The target is a HEPN domain protein from Desulfurococcaceae: MSMEYVDLLRSRAKRYLESALNNLLSNRFDVAIVEAEIASQLALKALIAKIGFEPPRTHMVRQLFSFIIDNRLLPENMLNIIRNYVKKNREKLIILERARIVGQYGASDVDRDEAEIAVNTAREVLGVVEKLWEMVV

The starting binder is an antibody Fv: VH: EVQLVESGGGLVQPGKSLKLSCEASGFTFSKSFMHWVRQAPGRGLESVAYISDDGYNKKYADAVKGRFTVSRDNAKNLLFLQMNILKSEDTAMYYCARSHKMRLYWGQGTMVTVSS VL: DIQMTQSPSSLPASLGDRVTINCQASQDIGDFLNWYQQKPGKAPKLLIYYASSLEDGVPSRFSGSGSGRDSSFTISSLESEDIGSYYCQQSDIPPWTFGPGTKLEIK

A model of the two together, with the target as the first chain:
Amino acid sequence: MSMEYVDLLRSRAKRYLESALNNLLSNRFDVAIVEAEIASQLALKALIAKIGFEPPRTHMVRQLFSFIIDNRLLPENMLNIIRNYVKKNREKLIILERARIVGQYGASDVDRDEAEIAVNTAREVLGVVEKLWEMVV
Amino acid sequence: EVQLVESGGGLVQPGKSLKLSCEASGFTFSKSFMHWVRQAPGRGLESVAYISDDGYNKKYADAVKGRFTVSRDNAKNLLFLQMNILKSEDTAMYYCARSHKMRLYWGQGTMVTVSS
Amino acid sequence: DIQMTQSPSSLPASLGDRVTINCQASQDIGDFLNWYQQKPGKAPKLLIYYASSLEDGVPSRFSGSGSGRDSSFTISSLESEDIGSYYCQQSDIPPWTFGPGTKLEIK
């Protein structure tokens, strides 16, 4: 994967998060949670590619984190950042992973609380990625 | 050879503005996170501002929030610090610093003196 | 912001002494801690990163240890060229904040 494409994935992740925040503020909760999920997976795929590995084809945020941990793609102190984050935030990450399907195909309207959890969790995921990005450059 | 050269310091009256520049060479500037750190005469080091490699994320020390703005021009390898509403307590040597693998590497600094 | 403290603030010592400077963070920062030396009129110079790793070209008499909230910096045998100020700095969460410094002087 070219470095130009890595930079593009990273930029897209940030654009999707901005759009998710705008849609949350505009009460378009179903769109907001879909965009939050997209932002999170693109950010993690960009990080994996930045450190020189092919991102797995999964869209599951916890599987992308596990790929980094289980293959020891980073030094141990950086892996501990990921381990601690995933451990503390398991339920929120599950909500985020399901957000694409819930937002596109769910039988009920997405409420504000669901949208806030998903968008805030995506903000946190992009924050973890940004911290790791600085550490590897 | 990695070099960071700060400029734009000088004597300025309280309430006025000043813009500092830092010219970077010897490394890929557009892939480096950058910091401004200051040191008042006879005092310790104090973080001022932080900017990510793509300019997306910025952080400021509480003492300068709302008054200072960090920015960068990756095409020209320049880092900036716009300082507005200067106060006497902003008098300090201002250092440009590159972070590389979580370590700061420093320029030589430019002196800012805020005095009547 | 993570607040950093150092002790002592001033440290007179004799040549050949073992010198230790302590640093504390307001929260757990893991091993994301650096030590810098600053000579009068000069920019700071990196000595130690990741709490205990020695920067290239730095003499082996310098060392660092610790993790979490507590770290220390040691000069095993003080030399005259080691006079200056020493700062710890957390590199965990921006803005990367500094301890207040320790001024090391030869008696």

The site is mostly helical and combines charged residues (Asp7, Arg10, Lys14, Glu18, Glu130, Lys131, Glu134) with nonpolar ones (Leu17, Ile81, Trp133, Met135, Val137). Antibody residues are labelled heavy or light, and all others belong to the target. Numbering runs sequentially along each chain. All structures and binding changes described here are computed, not measured.

## Variant 1: heavy 54 and 57

After heavy D54E/N57R, the binder is predicted to lose affinity relative to the starting design. Heavy Glu54 keeps the aspartate's salt bridges to Arg10 and Lys14. Heavy Arg57, despite its complementary charge, only grazes Glu130 and Glu134, whereas the asparagine hydrogen-bonds to Glu130. Heavy Ser99 also loses its bond to Glu134, so weaker hydrogen bonding may be responsible.

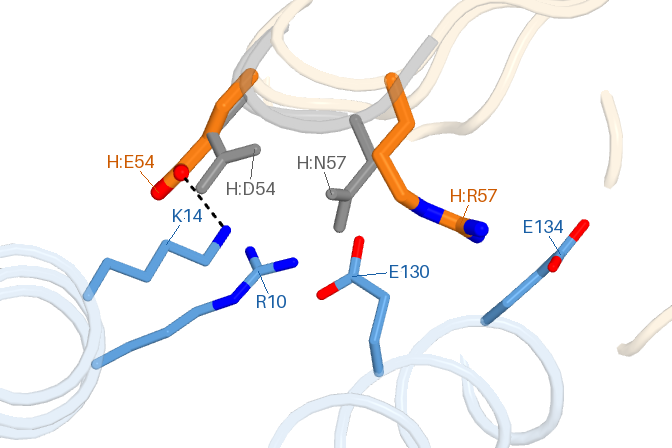
Heavy D54E/N57R near Arg10, Lys14, Glu130 and Glu134, with old side chains gray, new ones orange and target residues blue. Throughout, dashed lines are the polar contacts of just the one model drawn; the discussion ignores those that don't recur across predictions.

## Variant 2: heavy 102, light 96

The predicted binding change for heavy M102H/light W96R is a large decrease, with no reliable pose. In the current lead, still the starting design, heavy Met102 lies against Glu134 and Met135, and light Trp96 against Glu134. More polar replacements may fail to reproduce this packing.

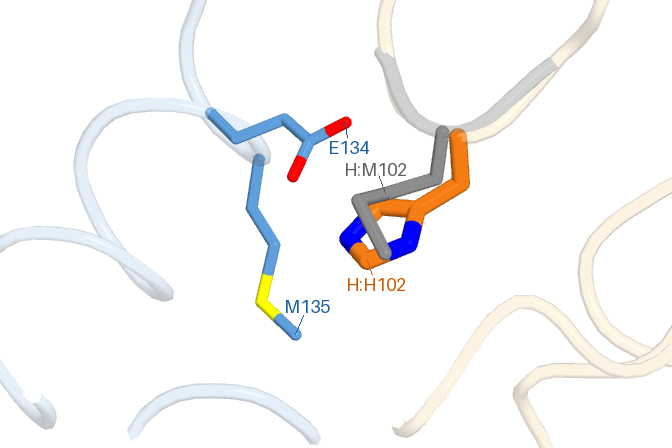
Heavy M102H overlaid on the earlier pose, beside Glu134 and Met135.

## Variant 3: heavy 100, light 31

Consider heavy H100M/light D31Q, which greatly worsens predicted binding. Heavy His100 only brushes Val137, while light Asp31 hydrogen-bonds to Asn77. The longer glutamine might misplace that bond, but the variant's pose is too uncertain to tell.

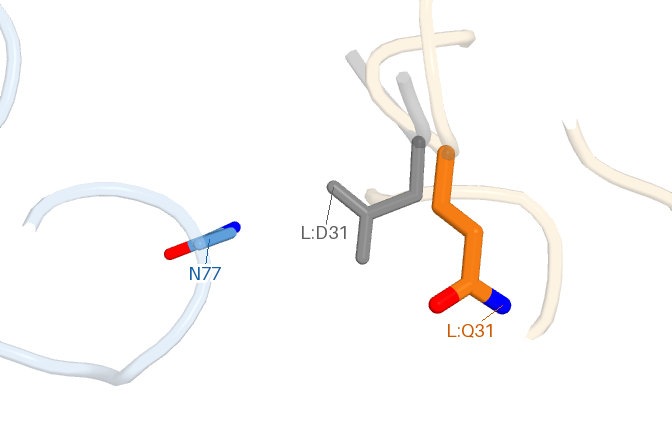
Light D31Q overlaid on the earlier pose, beside Asn77.

## Variant 4: heavy 33, light 31

After heavy F33N/light D31N, the binder is expected to show a large loss in affinity, and no dependable complex emerges. Heavy Phe33 rests against Glu130, Trp133, Glu134 and Val137, a surface that a small, polar asparagine probably cannot cover. Removing the charge of light Asp31 may also contribute.

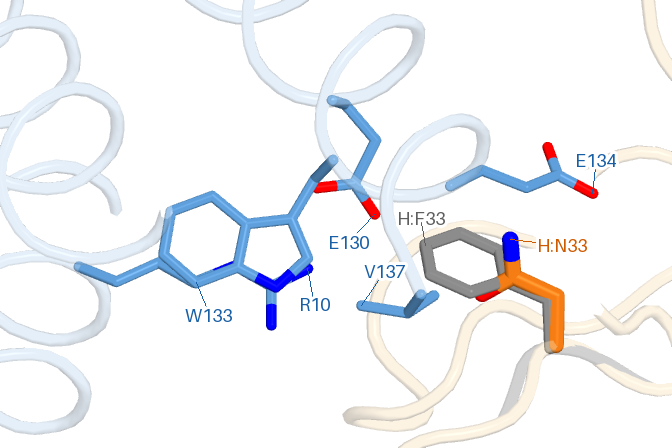
Heavy F33N overlaid on the earlier pose, among Glu130, Trp133, Glu134 and Val137.

## Variant 5: heavy 56, light 32

For heavy Y56L/light F32Y, the computed change in binding is a steep decrease, leaving the pose unresolved. Leucine cannot supply the hydrogen bond that heavy Tyr56 makes to Glu18. Light Phe32 sits against Asn77, Ile81 and Met135, where an added hydroxyl may be hard to bury.

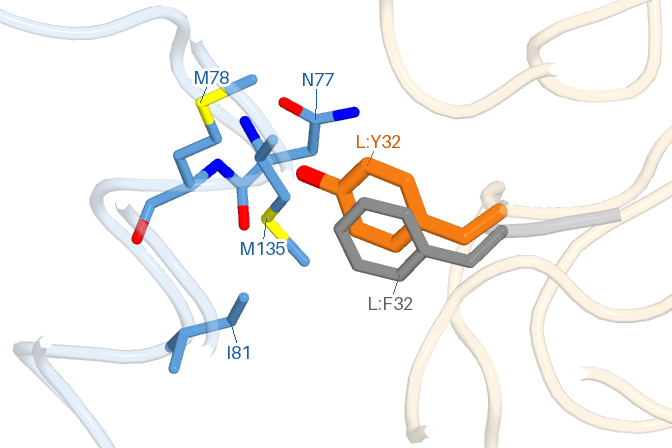
Light F32Y overlaid on the earlier pose, near Asn77, Met78, Ile81 and Met135.

## Variant 6: heavy 56, light 96

Consider heavy Y56W/light W96F, which improves predicted binding. Like the tyrosine, heavy Trp56 lies along Lys14 and hydrogen-bonds to Glu18, but its packing shifts from Glu18 to Leu17. Light Phe96 preserves the contact with Glu134, while heavy Asn57 lets go of Glu130. The indole's reach to a nonpolar residue plausibly helps, although neither mutation is tested alone. Both are carried forward in the current lead.

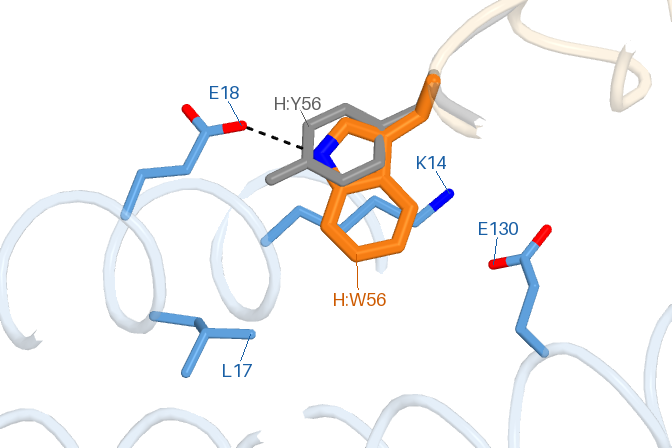
Heavy Y56W with Lys14, Leu17, Glu18 and Glu130.

## Variant 7: heavy 99 and 102

After heavy S99A/M102S, the binder is predicted to gain affinity over the current lead. Heavy Ser102 trades the methionine's packing against Glu134 and Met135 for backbone and side-chain hydrogen bonds to Glu134. Heavy Ala99 gives up the serine's bond to that glutamate, and heavy Tyr50 also disengages from it. The carboxylate may be better served by its new partner. Both mutations join the current lead.

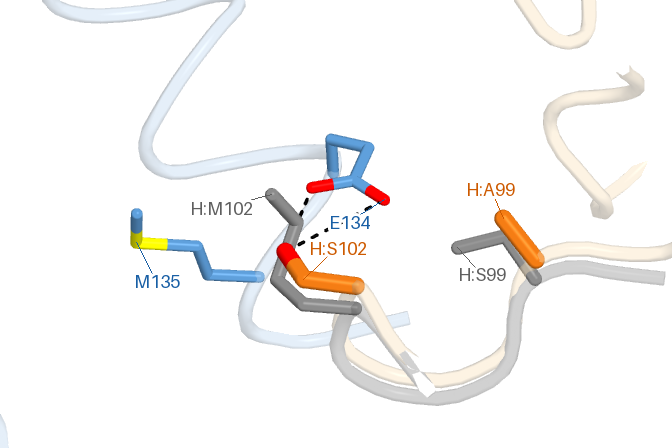
Heavy S99A/M102S with Glu134 and Met135.

## Variant 8: heavy 31 and 53

The modelled effect of heavy K31Q/D53I is a large decrease in binding, without a trustworthy pose. Heavy Lys31 forms a salt bridge with Asp7, and heavy Asp53 with Arg10. Losing these pairings probably outweighs any relief of the repulsion between heavy Asp53 and Glu130.

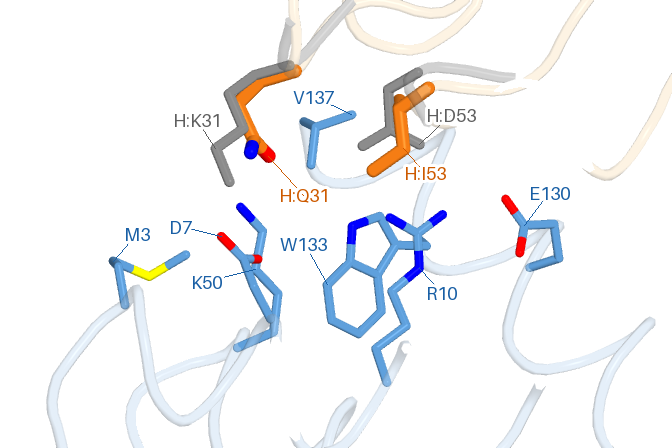
Heavy K31Q/D53I overlaid on the earlier pose, near Asp7, Arg10, Glu130 and Trp133.

## Variant 9: heavy 53 and 102

Consider heavy D53E/S102R, which sharply worsens predicted binding and leaves the placement uncertain. Heavy Glu53 retains its charge, but its extra length may disturb the pairing with Arg10. Heavy Arg102 could attract Glu134, yet may be too bulky for the space where serine bonds to it.

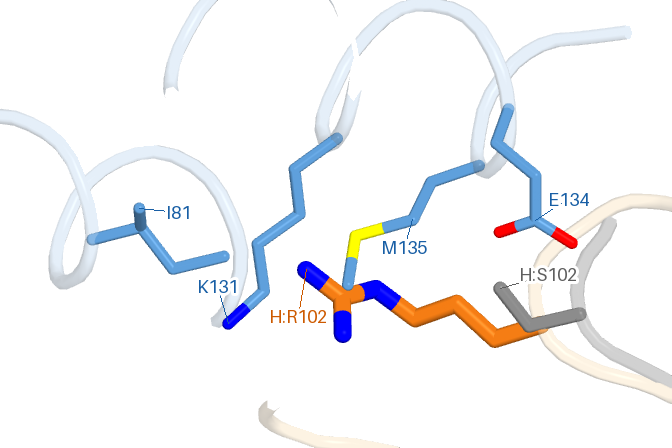
Heavy S102R overlaid on the earlier pose, near Ile81, Lys131, Glu134 and Met135.

## Variant 10: heavy 54 and 102

After heavy D54Y/S102G, expected affinity falls far below that of the current lead. Tyrosine removes the charge with which heavy Asp54 engages the basic patch around Lys14, and glycine removes the heavy Ser102 hydroxyl that bonds to Glu134. Without a reliable pose, either remains a possible cause.

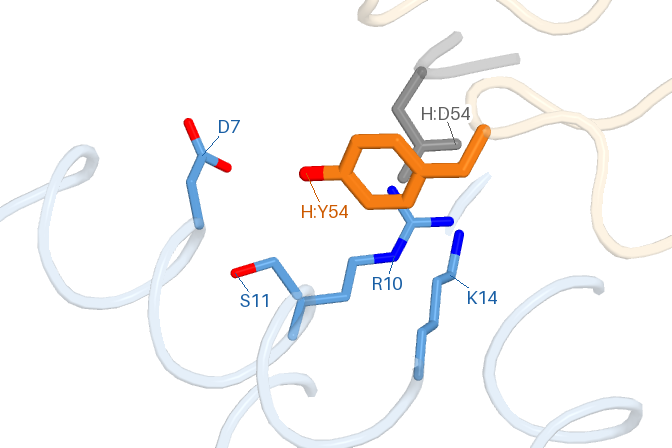
Heavy D54Y with Asp7, Arg10, Ser11 and Lys14.

## Variant 11: heavy 52 and 100

The predicted binding change for heavy S52D/H100Y is a decrease. Both original residues make only glancing contact. Heavy Asp52 now forms salt bridges with Arg10 and Lys14, while heavy Tyr100 meets Val137 and bonds through its backbone to Glu134. Further hydrogen bonds appear elsewhere. However, the new aspartate presses against the like-charged Glu130, and light Asp31 loses its packing with Asn77. These costs may exceed the gains.

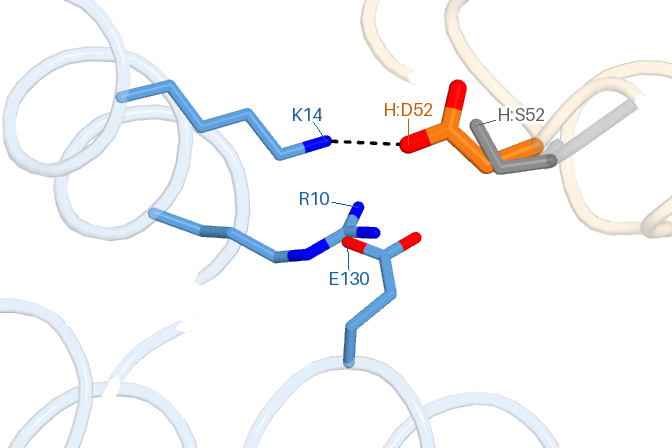
Heavy S52D with Arg10, Lys14 and Glu130.

## Variant 12: light 91 and 92

Consider light S91W/D92Q, which makes modelled binding much worse and yields no convincing pose. Light Asp92 holds Lys131 by a backbone hydrogen bond and a salt bridge, and glutamine cannot provide the latter. Light Ser91 only skims Met135, but tryptophan there may crowd the interface.

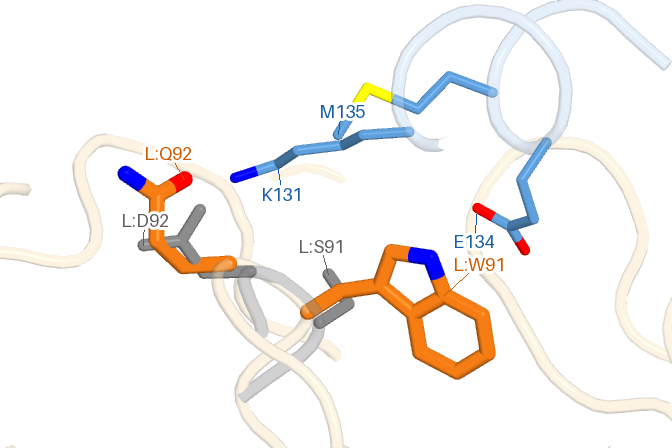
Light S91W/D92Q overlaid on the earlier pose, near Lys131, Glu134 and Met135.

## Variant 13: heavy 54, light 32

After heavy D54F/light F32Y, the binder shows a large predicted loss in affinity and cannot be placed reliably. Heavy Phe54 has no charge to offer Lys14, and light Tyr32 brings a hydroxyl toward Ile81 and Met135. Both resemble changes in earlier unfavorable variants, but their effects are not separated.

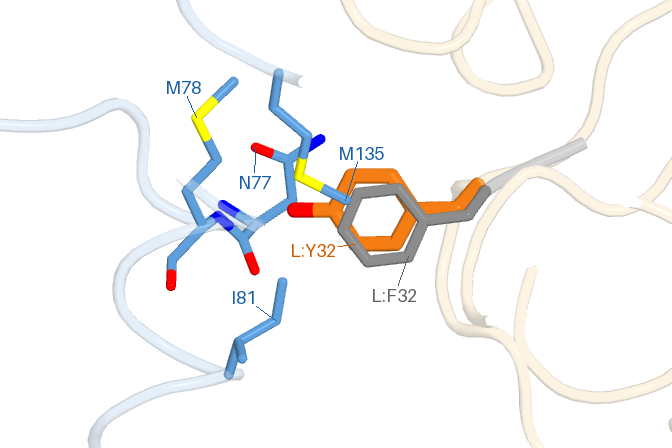
Light F32Y overlaid on the earlier pose, beside Asn77, Met78, Ile81 and Met135.

## Variant 14: heavy 54 and 102

For heavy D54Y/S102I, computed binding decreases greatly, and the pose is uncertain. The acid facing Lys14 is again removed, while isoleucine puts a branched hydrocarbon where heavy Ser102 bonds to Glu134. Because variant 10 shares heavy D54Y, that mutation could account for both results.

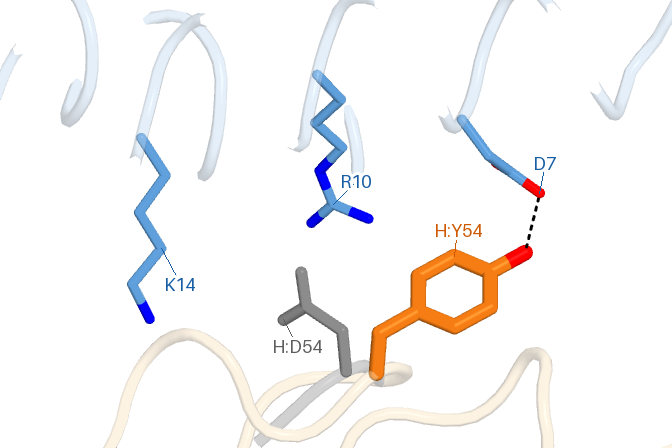
Heavy D54Y with Asp7, Arg10 and Lys14.

## Variant 15: heavy 100, light 94

Consider heavy H100Q/light P94L, which improves modelled binding. Heavy Gln100, like the histidine, scarcely reaches Val137, and neither proline nor leucine at light 94 contacts the target consistently. Heavy Phe33 regains packing against Trp133, suggesting an indirect adjustment, but the mutated residues' own contacts do not explain the gain. Both mutations enter the current lead.

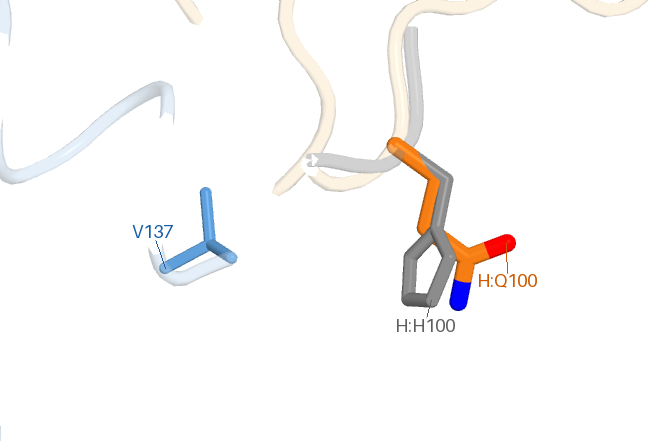
Heavy H100Q beside Val137.

## Variant 16: heavy 56 and 101

After heavy W56Y/K101R, the binder is predicted to show a large loss in affinity relative to the current lead. Heavy Tyr56 stays against Lys14 and bonds to its backbone, but lacks the tryptophan's contacts with Leu17, Glu18 and, by this stage, Glu130. Heavy Arg101 exchanges the lysine's backbone bond to Val137 for one to Glu134, and its packing moves from Val136 to Val137, which heavy Phe33 releases. New contacts elsewhere, with Arg10 and Glu130, apparently do not compensate, and neither mutation is kept.

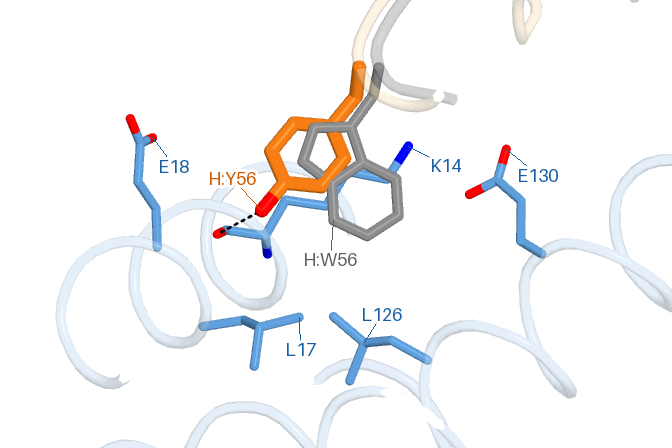
Heavy W56Y with Lys14, Leu17, Glu18, Leu126 and Glu130.

## What the target wants

The best design is variant 15, which carries heavy Y56W/S99A/H100Q/M102S and light P94L/W96F and is predicted to bind far better than the start: VH: EVQLVESGGGLVQPGKSLKLSCEASGFTFSKSFMHWVRQAPGRGLESVAYISDDGWNKKYADAVKGRFTVSRDNAKNLLFLQMNILKSEDTAMYYCARAQKSRLYWGQGTMVTVSS VL: DIQMTQSPSSLPASLGDRVTINCQASQDIGDFLNWYQQKPGKAPKLLIYYASSLEDGVPSRFSGSGSGRDSSFTISSLESEDIGSYYCQQSDILPFTFGPGTKLEIK

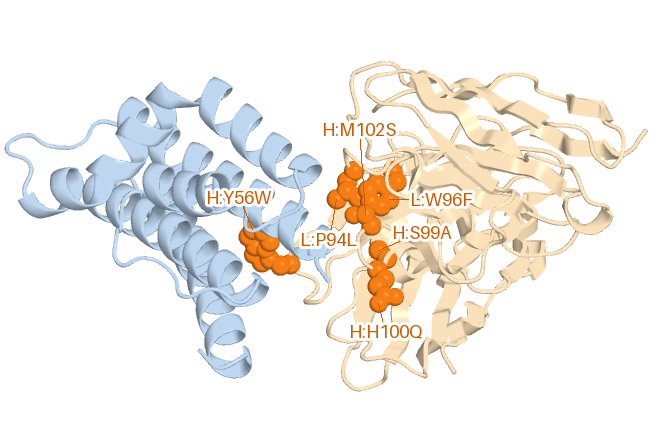
The final complex, with the target pale blue, the binder pale orange and side chains that differ from the start as orange spheres.

The predictions favor an interface of aromatic packing and matched charges. Heavy Phe33 covers Trp133, Glu134 and Val137, and light Phe32 covers Asn77, Ile81 and Met135. Heavy Trp56 spans Lys14, Leu17 and Glu130 while bonding to Glu18. Salt bridges join heavy Lys31 to Asp7, heavy Asp53 to Arg10, heavy Asp54 to Lys14, and light Asp92 to Lys131. They also favor a small hydrogen-bond donor at heavy 102 for Glu134, alongside alanine at heavy 99, with heavy Lys101 bonding backbone to backbone with Val137 and light Asp31 bonding to Asn77.

The changes to avoid, by these predictions, are neutralizing the paired charges, removing the ring at heavy 33, adding a hydroxyl at light 32, replacing the serine at heavy 102 and placing another acid against Glu130. Since every variant combines mutations, these preferences for individual positions remain inferences.